Side-chain replacements in a minibinder against cytochrome c6

The target is cytochrome c6 from Alphaproteobacteria: MQEIAGTRIAATTTWIAVSILLSSPSVADHELLERDLKDGQALYKEHCASCHGSNLEGQDNWRSPNSDGTLPAPPHDETGHTWHHDNQLLFDYTKLGGSRALAAIGVQDFNSGMPAFDDILSDDDVWNILAFIRSTWPERVQKIQASRNPPHQ

The starting binder is: NDLSEEDKKENKKFENQIKEVEKYVDDKKPIKVLKEMKKIAKKGEELTDSQTLLLYLATRKYFDKNKDKMTKEERESFKKLLMQITILLARAS

The two are predicted to dock like this:
């Protein structure tokens, strides 16, 4: 009757396993894994598409500066340069806007047309948007961008 | 993976290249430093963001330290190069 050896509650073992699982190894590209792509798509449509295009195509003549010296919104599809960059730069550029993001890493005097979203988008919102953007690229391009990320926590 | 090891070798090669440029910062004329920095900048989007930032910071450090010794033409060339490197980072969005 006391075979409730199920009481053995290998729970002790489970606790040991949980302790091991709480040890977080450094993993490249973890920010974009297992994201809510439908939420990212909705947030892109609401906050990004007016400048970057509903089809991620960017603005006309995006390689040429505007009359005020800012750069037009580039494509976020594989024809642009988004996939050249690591997750951290893409995230910071979106949260802080272009000028603040570059200033924070020591690149001064850039007048960016990309606004900050830190007061209206959560960190998870931004990661969902970036994951959505990446999910639209050919798989080869997705892998190239993923490989740009060094191991980090 | 072989690709991961290849990336590690390329990053190490780039870091050595930047160290050679930084080694020359105090001892080289502006024209020569400008030429070396432009050579690296020609890699364009093949540079990682870390590499592009290192290139910017090294170029900026040399410029700030030496700008009073430069001709007007040299200062403008460095400013143009710094903007070129900045744009490599700025097209993140």
């Amino acid at each position: 009757m006391q075979e409730i050896a199920g009481t053995r509650i290998a729970a002790t073992t489970t606790w040991i396993a949980v302790s091991i699982l709480l040890s977080s190894p450094s993993v490249a590209d973890h920010e974009l894994l297992e994201r809510d792509l439908k939420d990212g798509q909705a947030l892109y449509k609401e906050h990004c598409a007016s400048c970057h295009g509903s089809n991620l195509e960017g603005q006309d003549n995006w390689r040429s500066p505007n009359s005020d010296g800012t750069l037009p919104a580039p494509p976020h599809d594989e024809t642009g340069h988004t996939w050249h960059h690591d997750n951290q730069l893409l995230f910071d550029y979106t949260k802080l806007g272009g000028s603040r993001a570059l200033a924070a890493i020591g690149v001064q005097d850039f007048n960016s047309g990309m606004p900050a979203f830190d007061d209206i988008l959560s960190d998870d919102d931004v990661w969902n948007i970036l994951a959505f953007i990446r999910s639209t690229w050919p798989e080869r391009v997705q892998k190239i961008q993923a490989s740009r990320n060094p191991p980090h926590q | 993976n072989d690709l991961s090891e290849e990336d590690k070798k390329e990053n190490k090669k780039f870091e050595n290249q930047i160290k050679e440029v930084e080694k020359y910062v105090d001892d080289k004329k502006p024209i020569k430093v400008l030429k070396e920095m432009k050579k690296i900048a020609k890699k364009g989007e093949e540079l990682t963001d870390s590499q592009t930032l290192l290139l910017y910071l090294a170029t900026r450090k040399y410029f700030d330290k030496n700008k009073d010794k430069m001709t007007k033409e040299e200062r403008e060339s460095f400013k143009k190069l710094l903007m070129q490197i900045t744009i490599l980072l700025a097209r993140a969005s």

All structures and outcomes here are computed, and none has been confirmed by experiment.

The first trial changes binder Thr59 to Ala, Ala90 to Thr and Ser93 to Ile. Thr59 makes no steady contact, while the other two meet target Tyr93, Phe110 and Met114. With these replacements, the binder is predicted to grip far worse, so the starting design remains the template, the best design so far. Both enlarged residues touch target Tyr93, but binder Ala92 loses target His85 and Leu89, which suggests crowding.

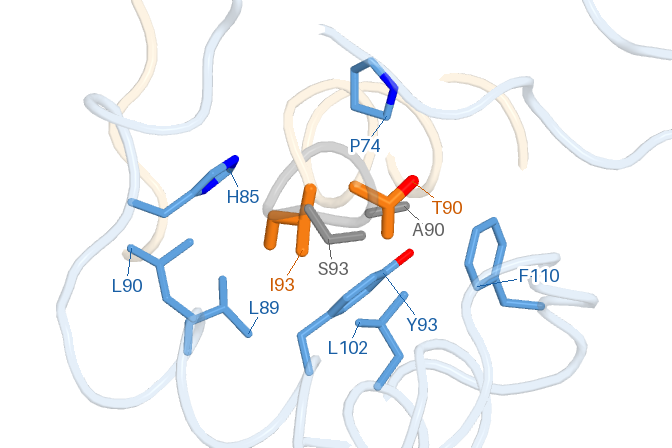
Ser93 to Ile and Ala90 to Thr near target Tyr93 and Phe110, with old side chains gray, new ones orange and target residues blue. These views use one predicted model apiece and draw its polar contacts as dashes; only those that persist from model to model count as bonds in the text.

In helix 4, binder Met83 goes to Phe and Leu89 to Gln; the originals graze target Phe110 and Leu102, respectively. This variant is predicted to bind far less strongly. It has no reliable modelled placement, so contacts cannot explain the loss.

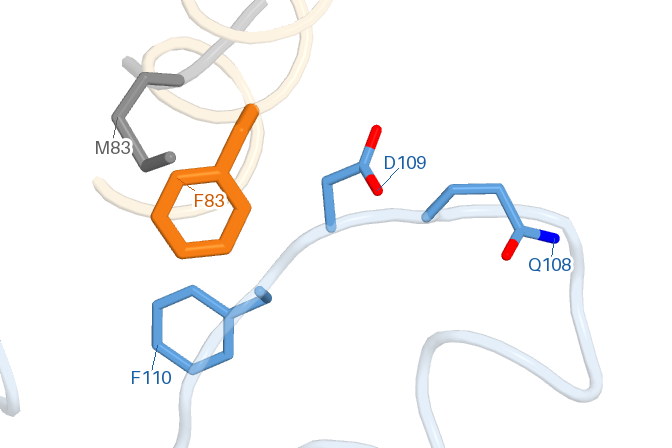
Met83 to Phe, overlaid on the template pose, near target Asp109 and Phe110.

Next come Thr48 to Tyr, Thr86 to His and Leu88 to Gln. Only Thr86 is closely engaged, against target Val107 and Phe110. The variant is expected to fall far short of the template. Its position is uncertain, though histidine may suit that nonpolar patch poorly.

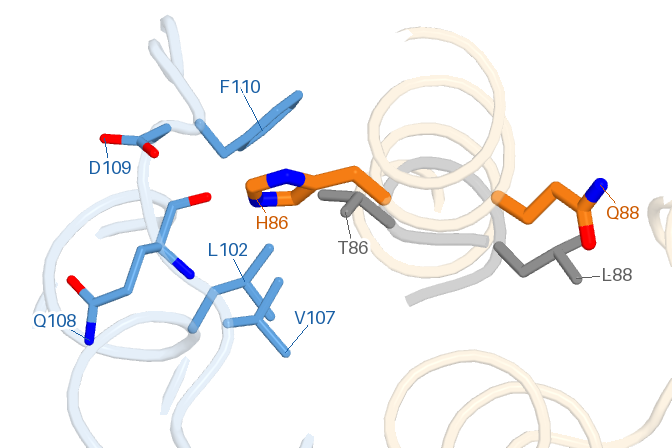
Thr86 to His and Leu88 to Gln, overlaid on the template pose, near target Val107 and Phe110.

Binder Arg91 touches target His81 and hydrogen-bonds to the backbone of target Arg63. Changing Arg91 to Trp, with the peripheral Ile85 to Ala and Leu88 to Met, leaves the predicted hold looser. The binder shifts, placing the indole against target His76, Leu90 and Tyr93, while binder Glu45 loses target His81. No single replacement can be blamed.

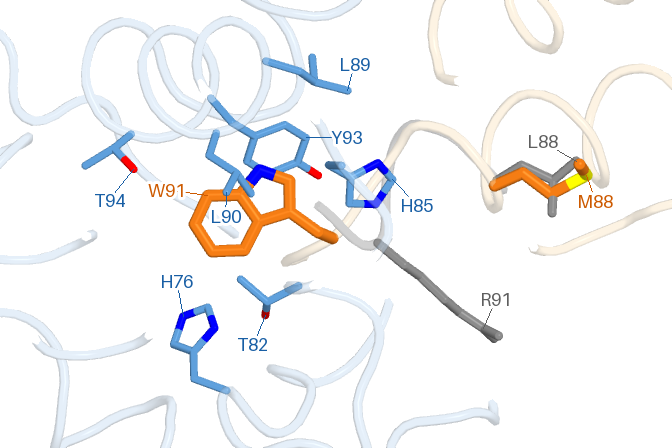
Arg91 to Trp and Leu88 to Met near target His76, His85 and Tyr93.

Binder Asp49 hydrogen-bonds to target His85 and the backbone of target Asp86. With Asp49 to Trp and the lightly engaged Leu89 to Ile, the modelled grip is worse. In a shifted pose, Trp49 meets target Leu89 and Ile105, and Ile89 meets target Leu102. This packing apparently fails to repay the lost hydrogen bonds.

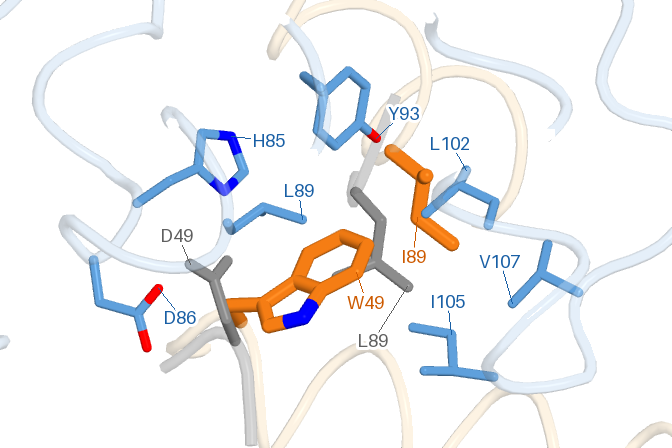
Asp49 to Trp and Leu89 to Ile near target His85, Asp86 and Leu102.

Asp49 to Trp is then paired with Thr86 to Trp, at the position facing target Val107 and Phe110. The variant is expected to bind much less strongly. No dependable pose emerges; two indoles may be too bulky for these sites.

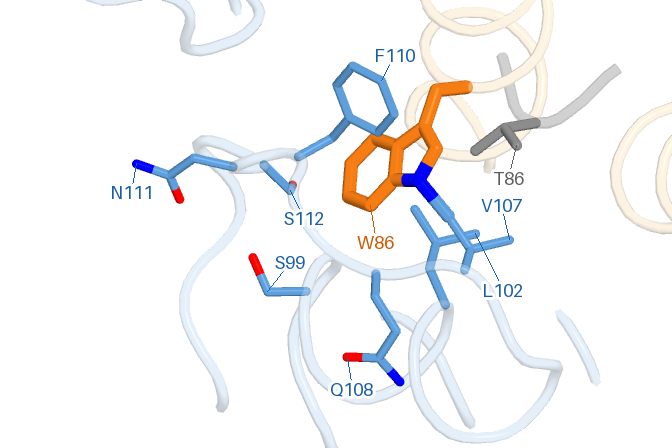
Thr86 to Trp near target Val107 and Phe110.

Arg91 to Trp returns, again removing the arginine beside target Arg63 and His81, now with Glu6 to Asp at a position lacking steady contact. The variant is expected to surpass the template, and both replacements are kept. Trp91 lies among target His76, His85, Leu89, Leu90 and Tyr93, and its backbone bonds to target His81. Burying the ring plausibly helps, but its earlier failure shows that the accompanying replacements matter.

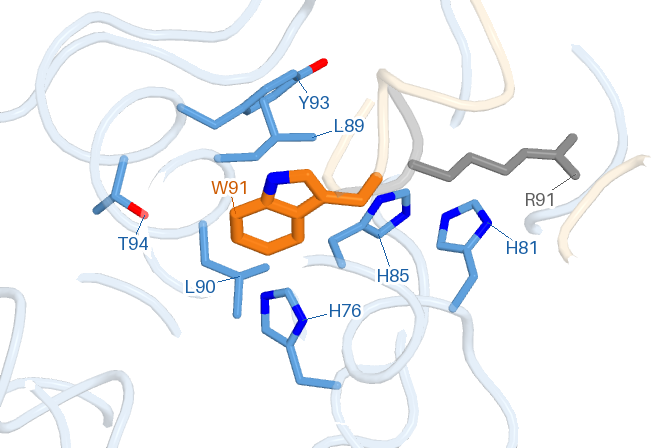
Arg91 to Trp near target His76, Leu90 and Tyr93.

The next trial combines Leu53 to Trp, Tyr56 to Ile and Leu57 to His, along target Ile105 to Gln108, with Ala90 to Ile, against target Tyr93 and Phe110. These leave the computed hold far looser. The binder cannot be placed confidently, so the cause stays open.

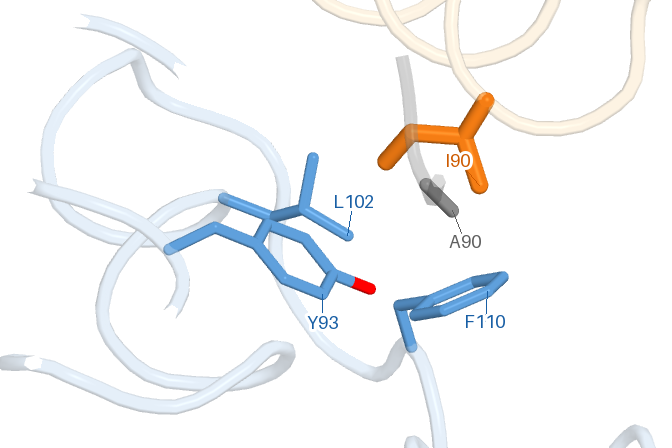
Ala90 to Ile near target Tyr93, Leu102 and Phe110.

Binder Pro30 and Lys43, in helix 2, lack steady contacts, and Leu88 only brushes target His85. With Pro30 to Leu, Lys43 to Asn and Leu88 to Met, the binder is predicted to grip better and becomes the template. The pose shifts: the Met88 backbone bonds to target His85, and binder Asp6 and Asp7 reach target Arg63, the latter through a salt bridge. Recruiting acidic helix 1 may explain the gain, although no replacement is isolated.

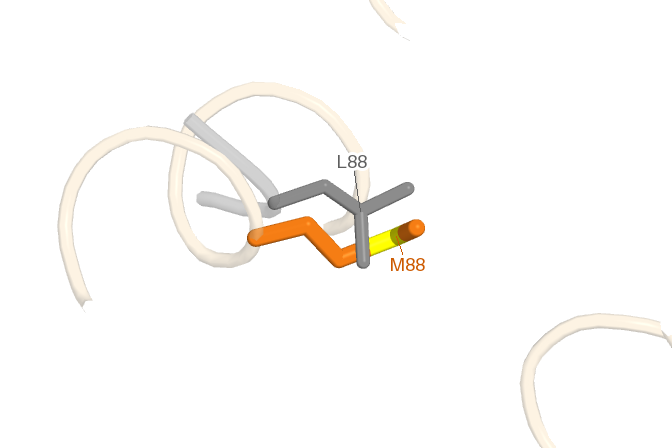
Leu88 to Met in the binder.

Binder Trp91 now rests against target Trp62, Arg63 and His81, while Glu46 pairs with target Arg148, which binder Leu47 grazes. The variant with Glu46 to Ser, Leu47 to Trp and Trp91 to Glu is predicted to bind less strongly. Ser46 and the Trp47 backbone hydrogen-bond to target Arg148, and Glu91 to target His81, perhaps a poor exchange for a salt bridge and a broad ring.

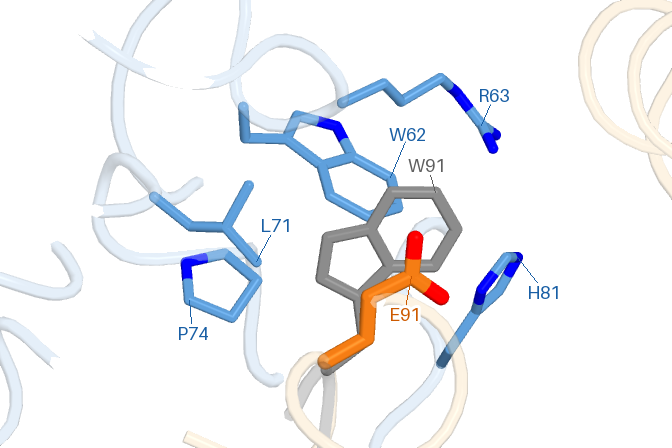
Trp91 to Glu near target Trp62, Arg63 and His81.

Binder Tyr56 lies against target Val107, and Ala90 touches target Phe110 while its backbone bonds to target Tyr93. Given Tyr56 to Leu and Ala90 to Val, binding is expected to fall far below the template's. Leu56 keeps its partner, but Val90 reaches target Leu71 and loses the backbone bond, again suggesting little room for a branched side chain.

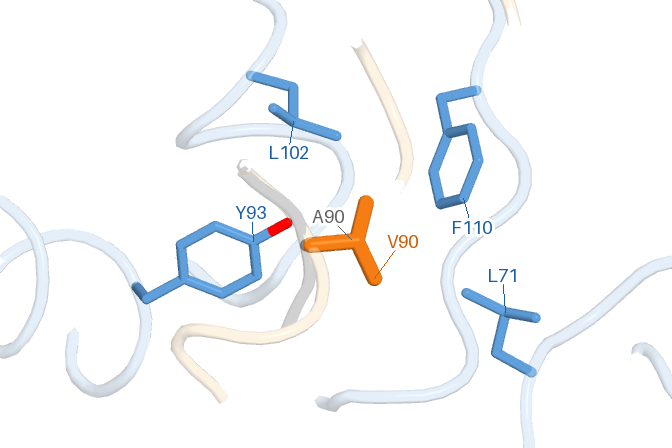
Ala90 to Val near target Leu71, Tyr93 and Phe110.

Gln17 to Ala, Phe63 to Tyr and Glu73 to Lys, all without steady contacts, accompany Trp91 to Arg beside target Trp62, Arg63 and His81. They leave the predicted hold tighter, and all are carried forward. Arg91 bonds to the backbone of target Arg63, and binder Glu10 gains a salt bridge to that residue. The helix 1 acids may now offset the repulsion between the arginines, though the other replacements could also contribute.

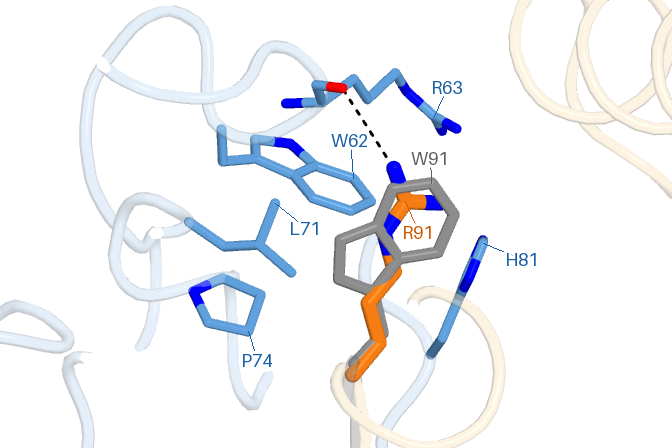
Trp91 to Arg near target Trp62, Arg63 and His81.

Binder Asp49 still bonds to target His85 and Asp86, and Ile87 touches target Leu71. With Asp49 to Leu and Ile87 to Leu, the modelled grip is far worse. Leu87 keeps its partner, whereas Leu49 retains only target Leu89, making the lost hydrogen bonds the likelier cause.

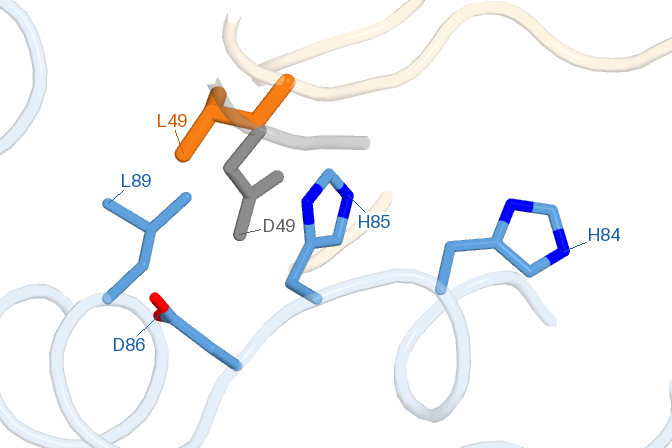
Asp49 to Leu near target His85, Asp86 and Leu89.

Glu10 to Arg and Arg91 to Pro alter partners of target Arg63, while Leu53 to Met and Leu57 to Glu alter those of target Ile105 and Gly106. The combined variant is predicted to bind far less strongly. Met53 stays packed, but Glu57 disengages, Arg10 confronts a like charge and Pro91 moves toward target Tyr93. Repulsion and proline's strain on a helix are both plausible reasons.

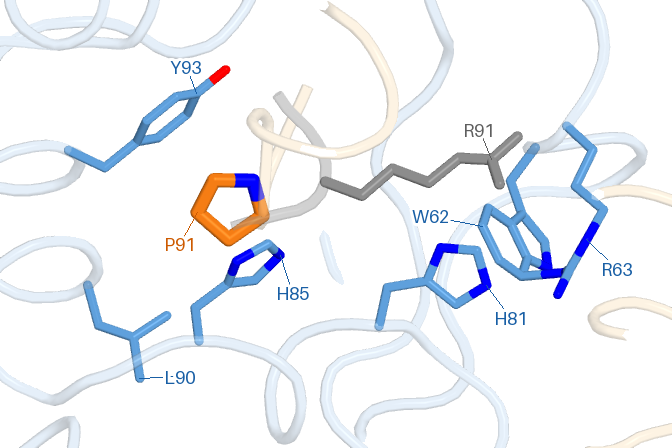
Arg91 to Pro near target Arg63, His85 and Tyr93.

Another trial makes Glu10 to Asp and Arg91 to Tyr beside target Arg63, Ile87 to Leu beside target Leu71, and Ala92 to Met against target His85, Leu89 and Tyr93. The variant is expected to trail the template by a wide margin. Asp10 and Tyr91 preserve their polar links, but Leu87 loosens and binder Ser93 loses target His76 and Met114. The larger Met92 may displace the chain end.

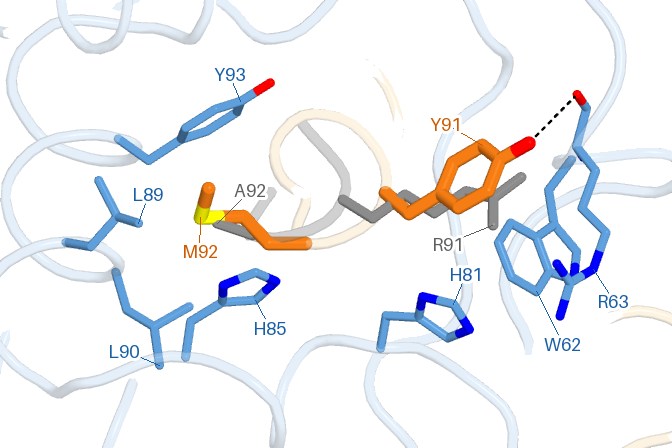
Ala92 to Met and Arg91 to Tyr near target Trp62, His85 and Tyr93.

Binder Asp6 and Arg91 both engage target Arg63, and Tyr56 covers target Val107. Asp6 to Tyr, Tyr56 to Ile and Arg91 to Thr leave the computed hold much looser. Ile56 stays in contact, but Thr91 reaches only target Trp62, and binder positions 6 and 10 lose their salt bridges, which likely undoes the polar network.

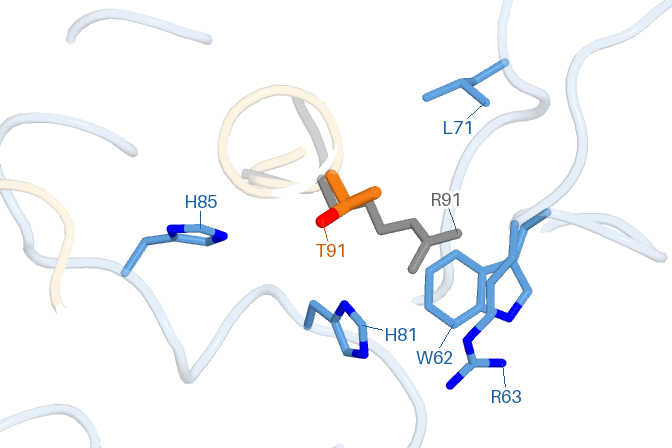
Arg91 to Thr near target Trp62, Arg63 and His81.

Binder Glu10, the Leu47 backbone and Leu53 meet target Arg63, Arg148 and Ile105, respectively. With Glu10 to Arg, Leu47 to Phe and Leu53 to Ala, the binder is predicted to grip far worse. Each new residue merely skims the target, so charge reversal and lost packing may both contribute.

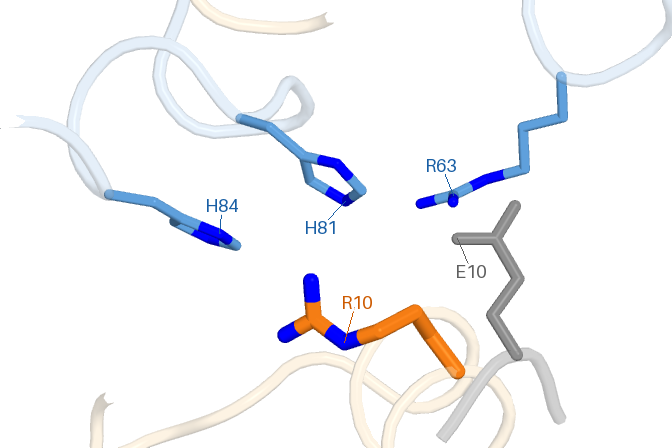
Glu10 to Arg near target Arg63, His81 and His84.

The best design, from the twelfth trial, has a confidently modelled interface and is predicted to bind far better than the start. It carries Asp6, Ala17, Leu30, Asn43, Tyr63, Lys73 and Met88, with Arg91 restored: NDLSEDDKKENKKFENAIKEVEKYVDDKKLIKVLKEMKKIAKNGEELTDSQTLLLYLATRKYYDKNKDKMTKKERESFKKLLMQITIMLARAS

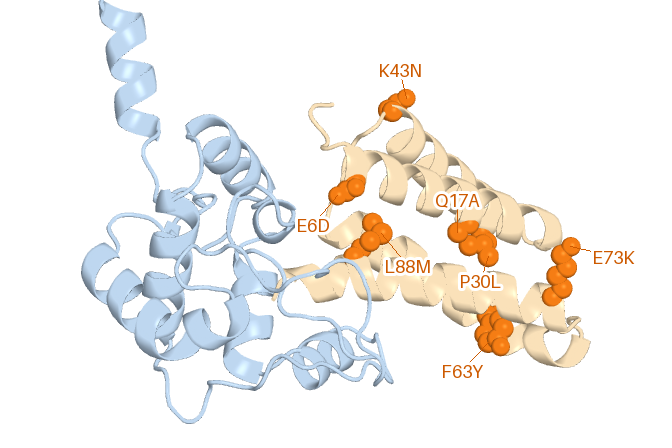
The final complex, with the target pale blue, the binder pale orange and side chains that differ from the start as orange spheres.

The predictions favor acids at binder positions 6, 7 and 10 around target Arg63, glutamate at 46 for target Arg148, and aspartate at 49 for target His85 and the Asp86 backbone. Binder Leu53, Tyr56, Leu57, Thr86 and Ile87 supply nonpolar surface for target Leu71 and the stretch from Ile105 to Phe110. Binder positions 90 and 92 appear to need small side chains, while 91 suits arginine or tryptophan, depending on context. Because replacements always come in groups, these preferences are inferences, but the predictions argue against adding bulk at 86, 90 or 92, placing a hydrophobic residue at 49, or reversing the charge at 10.